Designing a nanobody against an Acaryochloris cupin

A loop tryptophan, flanked by an asparagine and a histidine, is the landmark of this site on the target, a Cupin 2 conserved barrel domain-containing protein from Acaryochloris. All the structures and outcomes here are computed, and none has been measured in an experiment.

The target sequence: MANLLEIVQKLSGGTSTWASEWVDNFNGNQVEIRVMRGAIANWHTHTDTDEMFVVLSDSVAIDTQNGSFNLVQNDCLVVKAGTQNRARTESTATLMTLISPTP

The starting nanobody: QVQLVETGGGLVQPGGSLRLSCTASGFTFSNYEMNWVRQAPGKGLEWLSGISGLGIFTSYADSVKGRFTISRDNAKNTLYLQMNSLQPDDTAVYFCARLRNPDGPADIDAMAYWGQGTQVTVSS

Predicted structure:
């Protein structure tokens, strides 16, 4: 059992632009909590699996080859398999991610 | 096992050009952004350029923008850096690098896999 608020508080205690912690595995997905502070993720693609972003606080943009999605607290986005994407924020954002391990 | 191997370094005169290659194995190359980083003598690591998995998006450090071109050939699992207008300040060991996870921070401190590096020397 994991408490998401405890994980968020632990990660928010640092000053790094990016911090994350594993929560659990669910149907082959790694479930993680991530805090981003003025951060831009790498571009990546999951060829065979979808990826889910859930915004827990503040805001984040998800850039894709087909356009950008601006997500705020309580927004959820599924990025379909084969789509290049990256998360970025100019402020602070707390996310839960469901991502399948990539070969 | 993830492996990255850089080739193509060497000695070149100021104003010259070189093309570096990085051959990748042990992972699905097209899923990952790939990056070039260099380390000049007595200096820290400097990120130079990145390219998205399908090659659609590229980015460059201001120090190399307009002179260096990143590209990739996913059929050959190979990353390239075309370096033009080389100057003595470009003398460094050049590395290709990959994050541990495909969805990770786009910064040098997050690179988990590195090649051995290839030496580039720009000198008269």
């Amino acid at each position: 059992m994991a408490n998401l608020l405890e994980i968020v508080q632990k990660l928010s205690g640092g000053t790094s632009t990016w911090a994350s912690e594993w929560v659990d595995n669910f149907n082959g997905n790694q479930v993680e909590i991530r805090v981003m502070r003025g951060a831009i993720a790498n571009w990546h693609t999951h060829t065979d699996t979808d990826e889910m972003f859930v915004v827990l606080s503040d805001s984040v943009a998800i850039d894709t080859q087909n356009g950008s999605f601006n997500l705020v607290q309580n927004d959820c986005l599924v990025v379909k398999a084969g789509t290049q994407n990256r998360a970025r924020t100019e402020s602070t954002a707390t996310l839960m991610t469901l991502i399948s391990p990539t070969p | 096992q993830v492996q990255l191997v850089e080739t193509g370094g060497g000695l070149v005169q100021p104003g010259g050009s070189l093309r570096l290659s990085c051959t990748a194995s042990g992972f699905t190359f097209s899923n990952y952004e790939m990056n070039w980083v260099r380390q000049a003598p007595g200096k820290g690591l400097e990120w130079l350029s990145g390219i998205s998995g399908l090659g659609i998006f590229t980015s460059y450090a201001d120090s190399v923008k307009g002179r260096f071109t990143i590209s990739r050939d996913n059929a050959k699992n190979t990353l390239y850096l075309q370096m033009n207008s080389l100057q003595p300040d470009d003398t460094a060991v050049y590395f290709c690098a990959r994050l541990r996870n495909p969805d990770g921070p786009a910064d040098i401190d997050a690179m988990a896999y590195w090649g051995q590096g290839t030496q580039v020397t720009v000198s008269s």

Numbering runs sequentially along each chain, without an antibody scheme. Every swap is in the binder, whose binding loops are CDR1, CDR2 and CDR3. Each variant is compared with the current lead, the best design so far. Initially that is the starting nanobody, which has no reliable placement on the target.

1. Q: What does leucine in place of Pro102 do in CDR3? A: It is expected to help, and the variant becomes the current lead. The binder now takes a definite position, with Leu102 resting against the target's His44, His46 and Thr102 and its backbone hydrogen-bonding to target Asn42. Leucine offers a nonpolar surface for the histidine rings and a less constrained backbone than proline, and either could contribute.

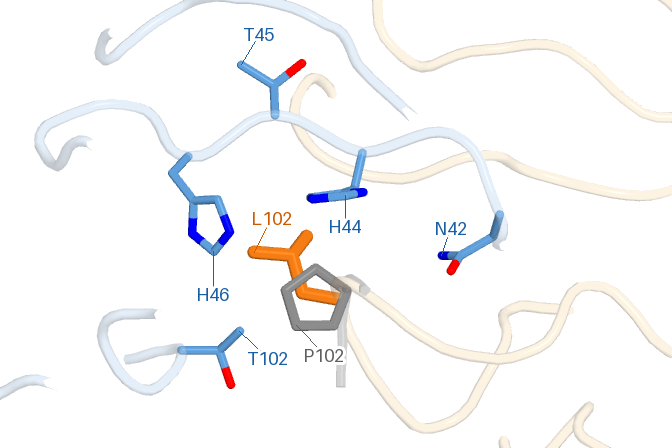
Leucine (orange) in place of Pro102 (gray), with target Asn42, His44, Thr45, His46 and Thr102 in blue. Throughout, dashed lines are the polar contacts of just the one model drawn; the text counts only contacts that most of the models share.

2. Q: How does leucine in place of Ser52 fare in CDR2? A: This swap is expected to hurt badly. Ser52 lies against target Trp43 and Gln84 and hydrogen-bonds to the latter, whereas the leucine variant cannot be placed with confidence. The spot probably suits a small polar residue, and leucine is both bulkier and missing the hydroxyl. Serine stays.

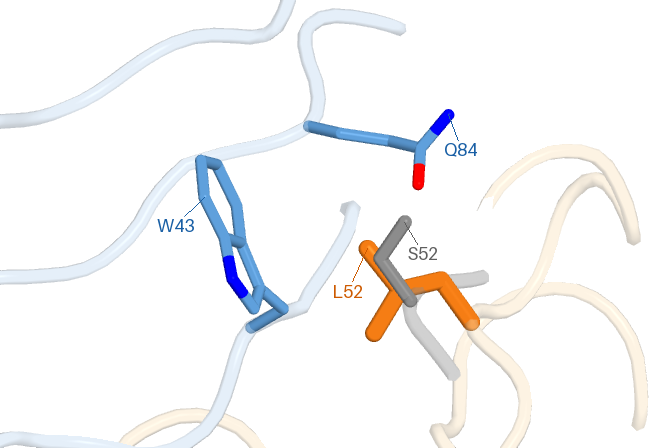
Leucine in place of Ser52, beside target Trp43 and Gln84.

3. Q: What about threonine in place of Leu54, also in CDR2? A: Little change is expected, and the current lead stands. Both residues touch target Gln84 and bond to it through the backbone. Threonine adds a further hydrogen bond there, but binder Ile56 loses contact with target Gln65, so gain and loss may cancel.

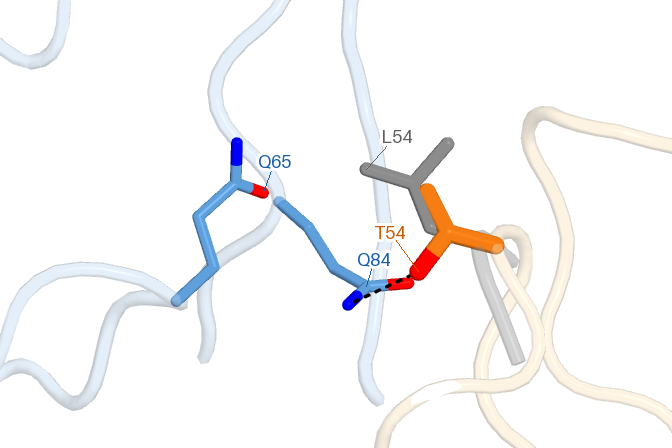
Threonine in place of Leu54, near target Gln65 and Gln84.

4. Q: What follows from serine in place of Phe57 in CDR2? A: It is expected to hurt, so phenylalanine remains. Its ring lies against the target's Trp43, Thr64 and Gln65, and with serine no dependable pose emerges. A large aromatic side chain can cover part of a tryptophan's flat surface, which serine is presumably too short and polar to do.

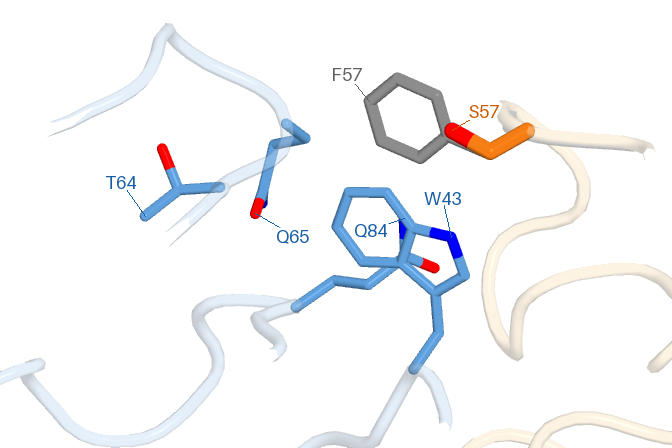
Serine in place of Phe57, with target Trp43, Thr64, Gln65 and Gln84.

5. Q: And serine in place of Ile56, next door? A: The expected effect is about neutral, and isoleucine is kept. Ile56 leans on target Gln65, while serine hydrogen-bonds to target Gln84 instead. Glutamine has both a hydrocarbon stem and a polar tip, which may let this patch accept either kind of partner.

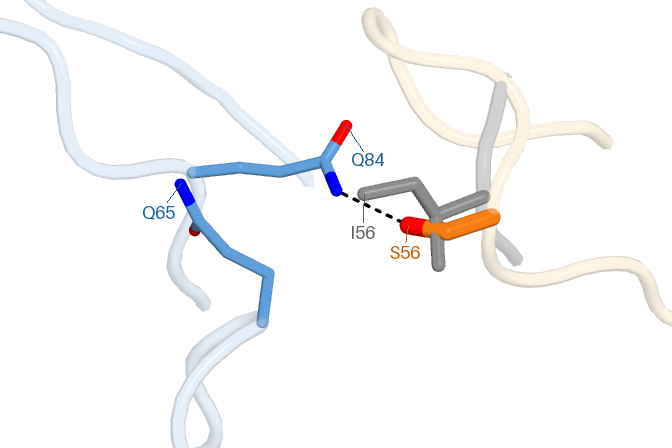
Serine in place of Ile56, near target Gln65 and Gln84.

6. Q: What happens with threonine in place of Asn31, glutamine in place of Leu102 and phenylalanine in place of Gly104? A: Together they are expected to hurt severely, and none is kept. In the current lead, Asn31 of CDR1 pairs backbones with target Thr45 and hydrogen-bonds to target Thr47. In CDR3, Leu102 covers the target's His44 and His46, and Gly104 pairs backbones with target Asn42. The variant has no trustworthy pose. Crowding by phenylalanine is plausible, but the damage cannot be assigned to any one swap.

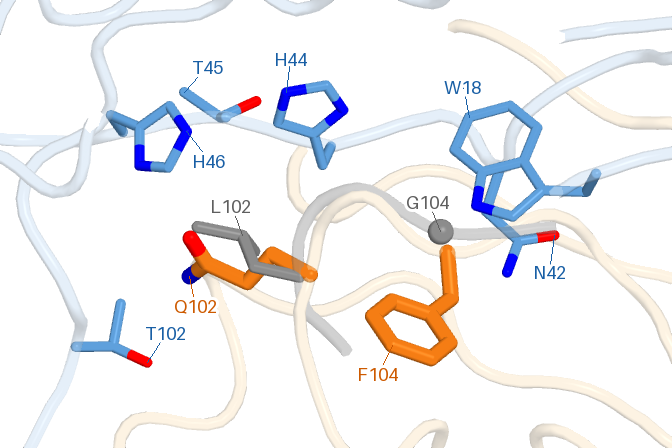
Glutamine in place of Leu102 and phenylalanine in place of Gly104, with target Trp18, Asn42, His44 and His46.

7. Q: What does leucine in place of Ala106 do in CDR3? A: It is expected to make little difference, so alanine stays. The backbone bond to target Ile40 survives, although contact with target Ala41 and Asn42 disappears, as does the bond from binder Asn101 to that asparagine. The backbone may matter more here than the side chain.

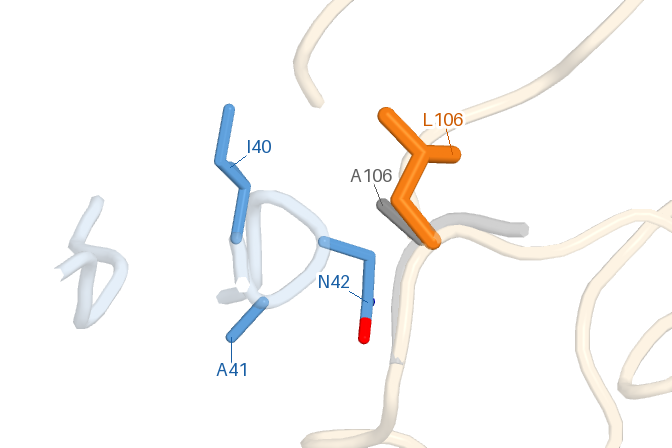
Leucine in place of Ala106, alongside target Ile40, Ala41 and Asn42.

8. Q: How does a variant fare with tyrosine in place of Phe57, tyrosine in place of Asn101 and proline in place of Leu102? A: The combination is expected to hurt and is dropped. Tyr57 still meets target Trp43 but no longer Thr64 or Gln65, and Tyr101 loses the backbone bond to target Asn42. Pro102 retains leucine's contacts. Elsewhere, binder Asn31 gains contacts with target Thr47 and Thr102, but binder Glu33 loses its backbone pairing and packing with target Trp43, and binder Ser52 stops resting on target Gln84. The losses seem to outweigh the gains, though no single cause is isolated.

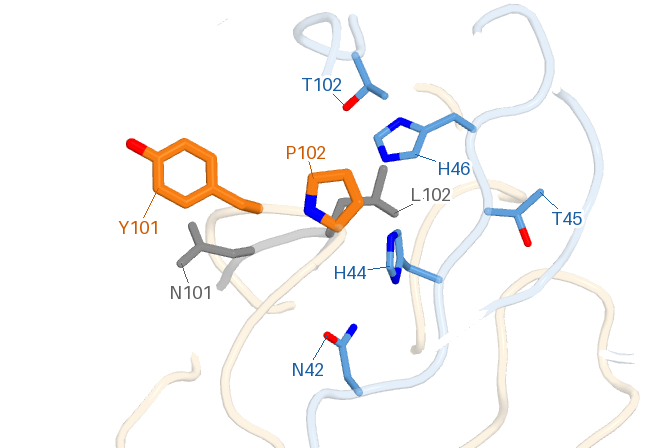
Proline in place of Leu102 and tyrosine in place of Asn101, with target Asn42, His44, His46 and Thr102.

9. Q: What comes of phenylalanine in place of Leu99 in CDR3? A: This swap is expected to help, and it joins Leu102 in the current lead. Old and new side chains both sit against target Asn42, so the contacts do not explain the gain. A flat ring might simply fit the flat amide more closely.

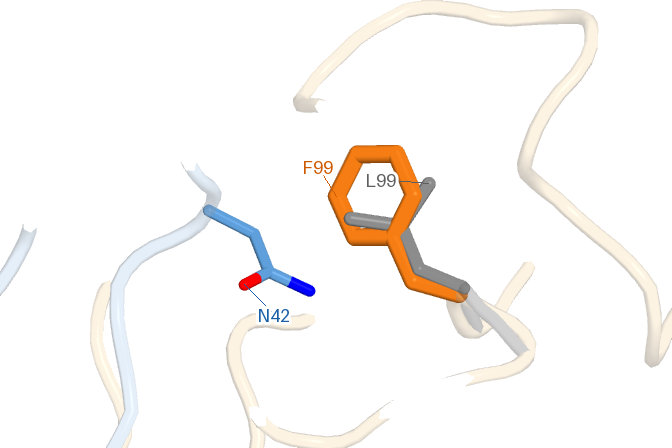
Phenylalanine in place of Leu99, next to target Asn42.

10. Q: What about threonine in place of Asp103 in CDR3? A: It is expected to hurt, and aspartate stays. Asp103 forms a salt bridge with target Arg34 and touches target His44 and Ile99, although it lies near the target's negatively charged Glu51. Threonine removes that repulsion and hydrogen-bonds to His44, but gives up Arg34 and Ile99. The salt bridge appears to be worth the awkward neighbor.

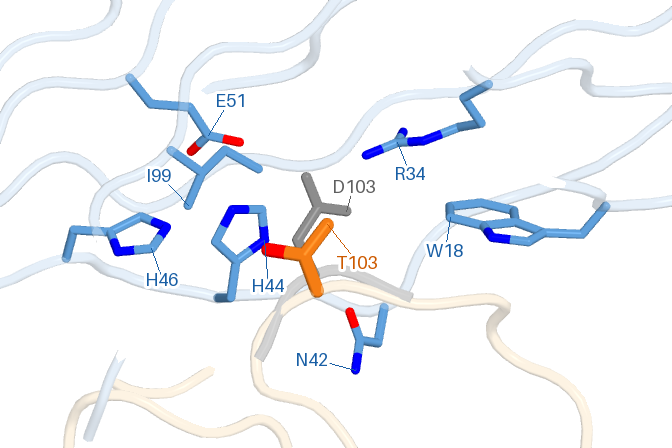
Threonine in place of Asp103, among target Arg34, His44, Glu51 and Ile99.

11. Q: What happens with threonine in place of Gly53, proline in place of Thr58 and arginine in place of Asn101? A: The set is expected to help, and all three enter the current lead. In CDR2, Thr53 keeps glycine's backbone bond to target Gln84, adds hydrogen bonds to target Thr45 and Gln84, and nestles against target His44 and Thr45. In CDR3, Arg101 keeps the backbone bond to target Asn42, and its long, positive side chain forms a salt bridge with target Glu32. Position 58 has no lasting contact before or after. Binder Leu54 also reaches target Gln65, and binder Phe57 reaches target Gln84. The new polar contacts are a likely reason, but the credit belongs to the group.

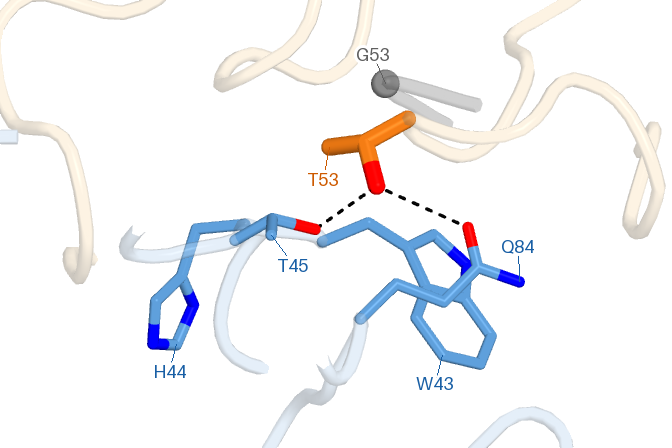
Threonine in place of Gly53, with target Trp43, His44, Thr45 and Gln84.

12. Q: How does threonine in place of Pro105 fare in CDR3? A: It is expected to hurt greatly and is set aside. Pro105 rests on target Trp18, while the threonine variant finds no convincing position. Proline rings often sit well on aromatic faces, and this one may also hold the loop in shape.

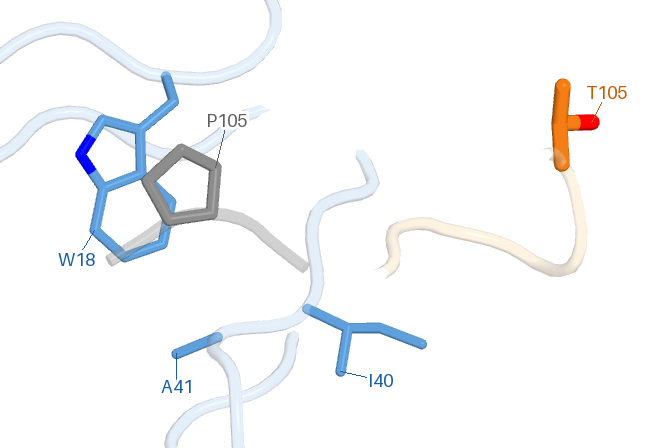
Threonine in place of Pro105, overlaid on the earlier design's pose near target Trp18, Ile40 and Ala41.

13. Q: What follows from glycine in place of Thr53, alanine in place of Phe99 and proline in place of Leu102? A: These swaps are expected to hurt a great deal, leaving the current lead unchanged. Gly53 keeps only the backbone bond to target Gln84, and Ala99 just grazes target Asn42. Pro102 meets the target's His44 and Thr102 but loses its Asn42, His46 and Pro103 contacts. Binder Leu54 and Phe57 also part from target Gln65 and Gln84, respectively. CDR1 gains contacts with the target's Thr102 and Pro103, and binder Asp103 escapes target Glu51, but this apparently cannot repay the thinner coverage of the central loop. Each swap's share is unknown.

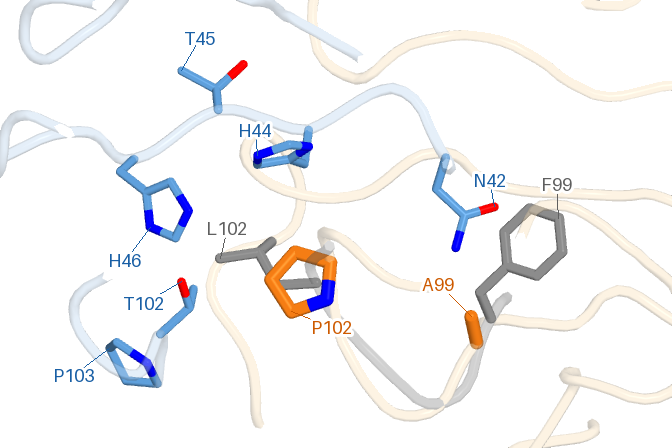
Proline in place of Leu102 and alanine in place of Phe99, with target Asn42, His44, His46, Thr102 and Pro103.

14. Q: What about alanine in place of Glu33, serine in place of Leu54 and threonine in place of Asp103? A: Expected to hurt severely, this variant is discarded. In the current lead, Glu33 of CDR1 lies against target Asn42 and Trp43 and bonds to the tryptophan's backbone, Leu54 touches target Gln65 and Gln84, and Asp103 pairs with target Arg34. After the swaps, the binder's placement is uncertain. Thr103 was already unfavorable alone in an earlier lead, and the other two may add to the harm.

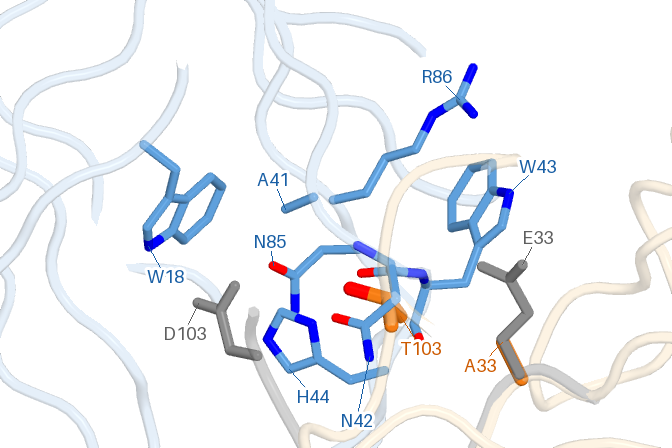
Threonine in place of Asp103 and alanine in place of Glu33, overlaid on the earlier design's pose near target Asn42, Trp43 and His44.

15. Q: What does valine in place of Pro105 do? A: It is expected to hurt, though less than threonine, and proline stays. Valine preserves the contact with target Trp18, perhaps because it is nonpolar where the similarly shaped threonine carries a hydroxyl. The contacts leave the remaining loss unexplained, but proline's rigidity may be what is missing.

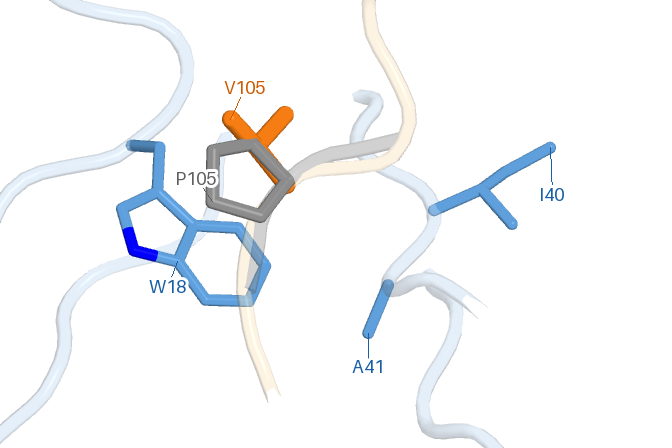
Valine in place of Pro105, near target Trp18, Ile40 and Ala41.

16. Q: How does lysine in place of Gly104 fare in CDR3? A: The swap is expected to hurt badly, so glycine remains. Lysine keeps the backbone bonds to target Asn42 and even reaches target Trp18. However, binder Leu102 loses target His46, and binder Asp103 loses target Ile99. A side chain here probably distorts a turn that glycine accommodates easily, displacing its neighbors.

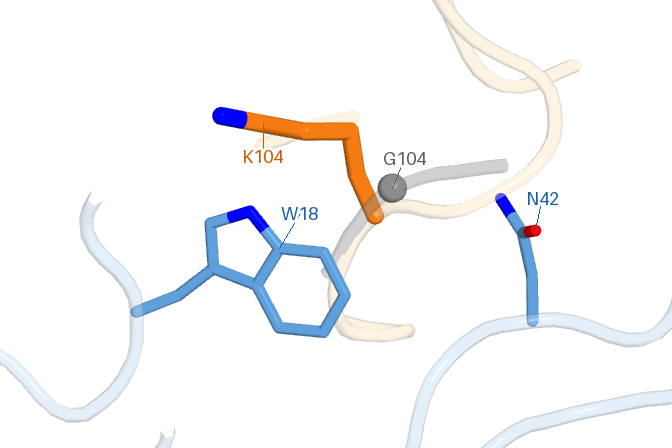
Lysine in place of Gly104, beside target Trp18 and Asn42.

17. Q: What comes of leucine in place of Tyr32 in CDR1? A: It is expected to hurt and is not kept. Tyr32 only brushes target Trp43 and Pro103, and leucine retains just the faint Trp43 contact. So small a difference hardly explains the result, and the ring may instead support the binder's own loops.

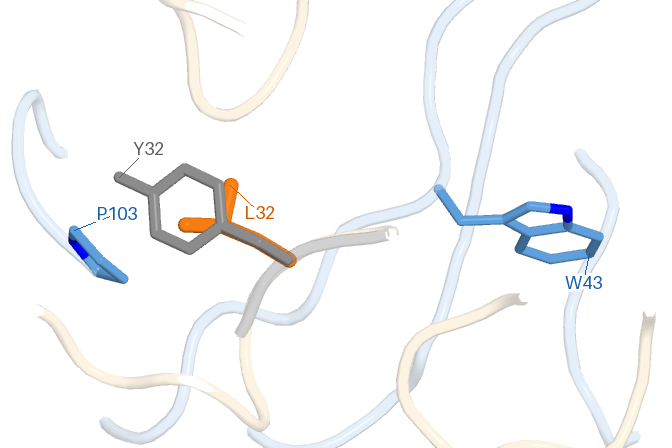
Leucine in place of Tyr32, near target Trp43 and Pro103.

The best design overall is variant 11, which carries Thr53, Pro58, Phe99, Arg101 and Leu102. It is predicted to be far better than the start, with a confidently modelled interface.

Its sequence: QVQLVETGGGLVQPGGSLRLSCTASGFTFSNYEMNWVRQAPGKGLEWLSGISTLGIFPSYADSVKGRFTISRDNAKNTLYLQMNSLQPDDTAVYFCARFRRLDGPADIDAMAYWGQGTQVTVSS

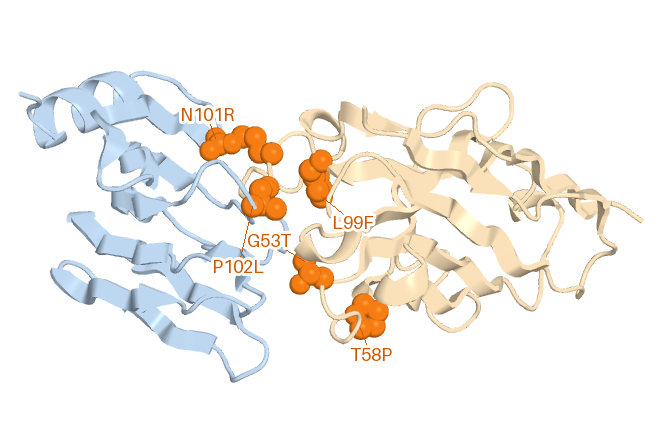
The whole final complex, with the target pale blue, the binder pale orange and side chains that differ from the start as orange spheres.

The predictions favor a binder that follows the target loop from Ile40 to Thr47, backbone to backbone. Binder Asn31, Glu33, Gly104 and Ala106 pair with target Thr45, Trp43, Asn42 and Ile40, respectively. Around those bonds they favor sizable nonpolar side chains: Phe57 on target Trp43, Phe99 on target Asn42, and Leu102 on target His44 and His46.

Among the binder's polar residues, they favor a small serine at 52 beside target Gln84 and a negative charge at 103 facing target Arg34. Threonine at 53, bonding to target Thr45 and Gln84, and arginine at 101, facing target Glu32, are supported only as a set with Pro58. In CDR3, glycine at 104 and proline at 105, against target Trp18, are preferred to every alternative tried.

Binder positions 54, 56 and 106 tolerate the single swaps made there, without a predicted gain. The changes to avoid are adding bulk at 52 or 104, removing the aromatic ring at 32 or 57, neutralizing Asp103 and replacing Pro105.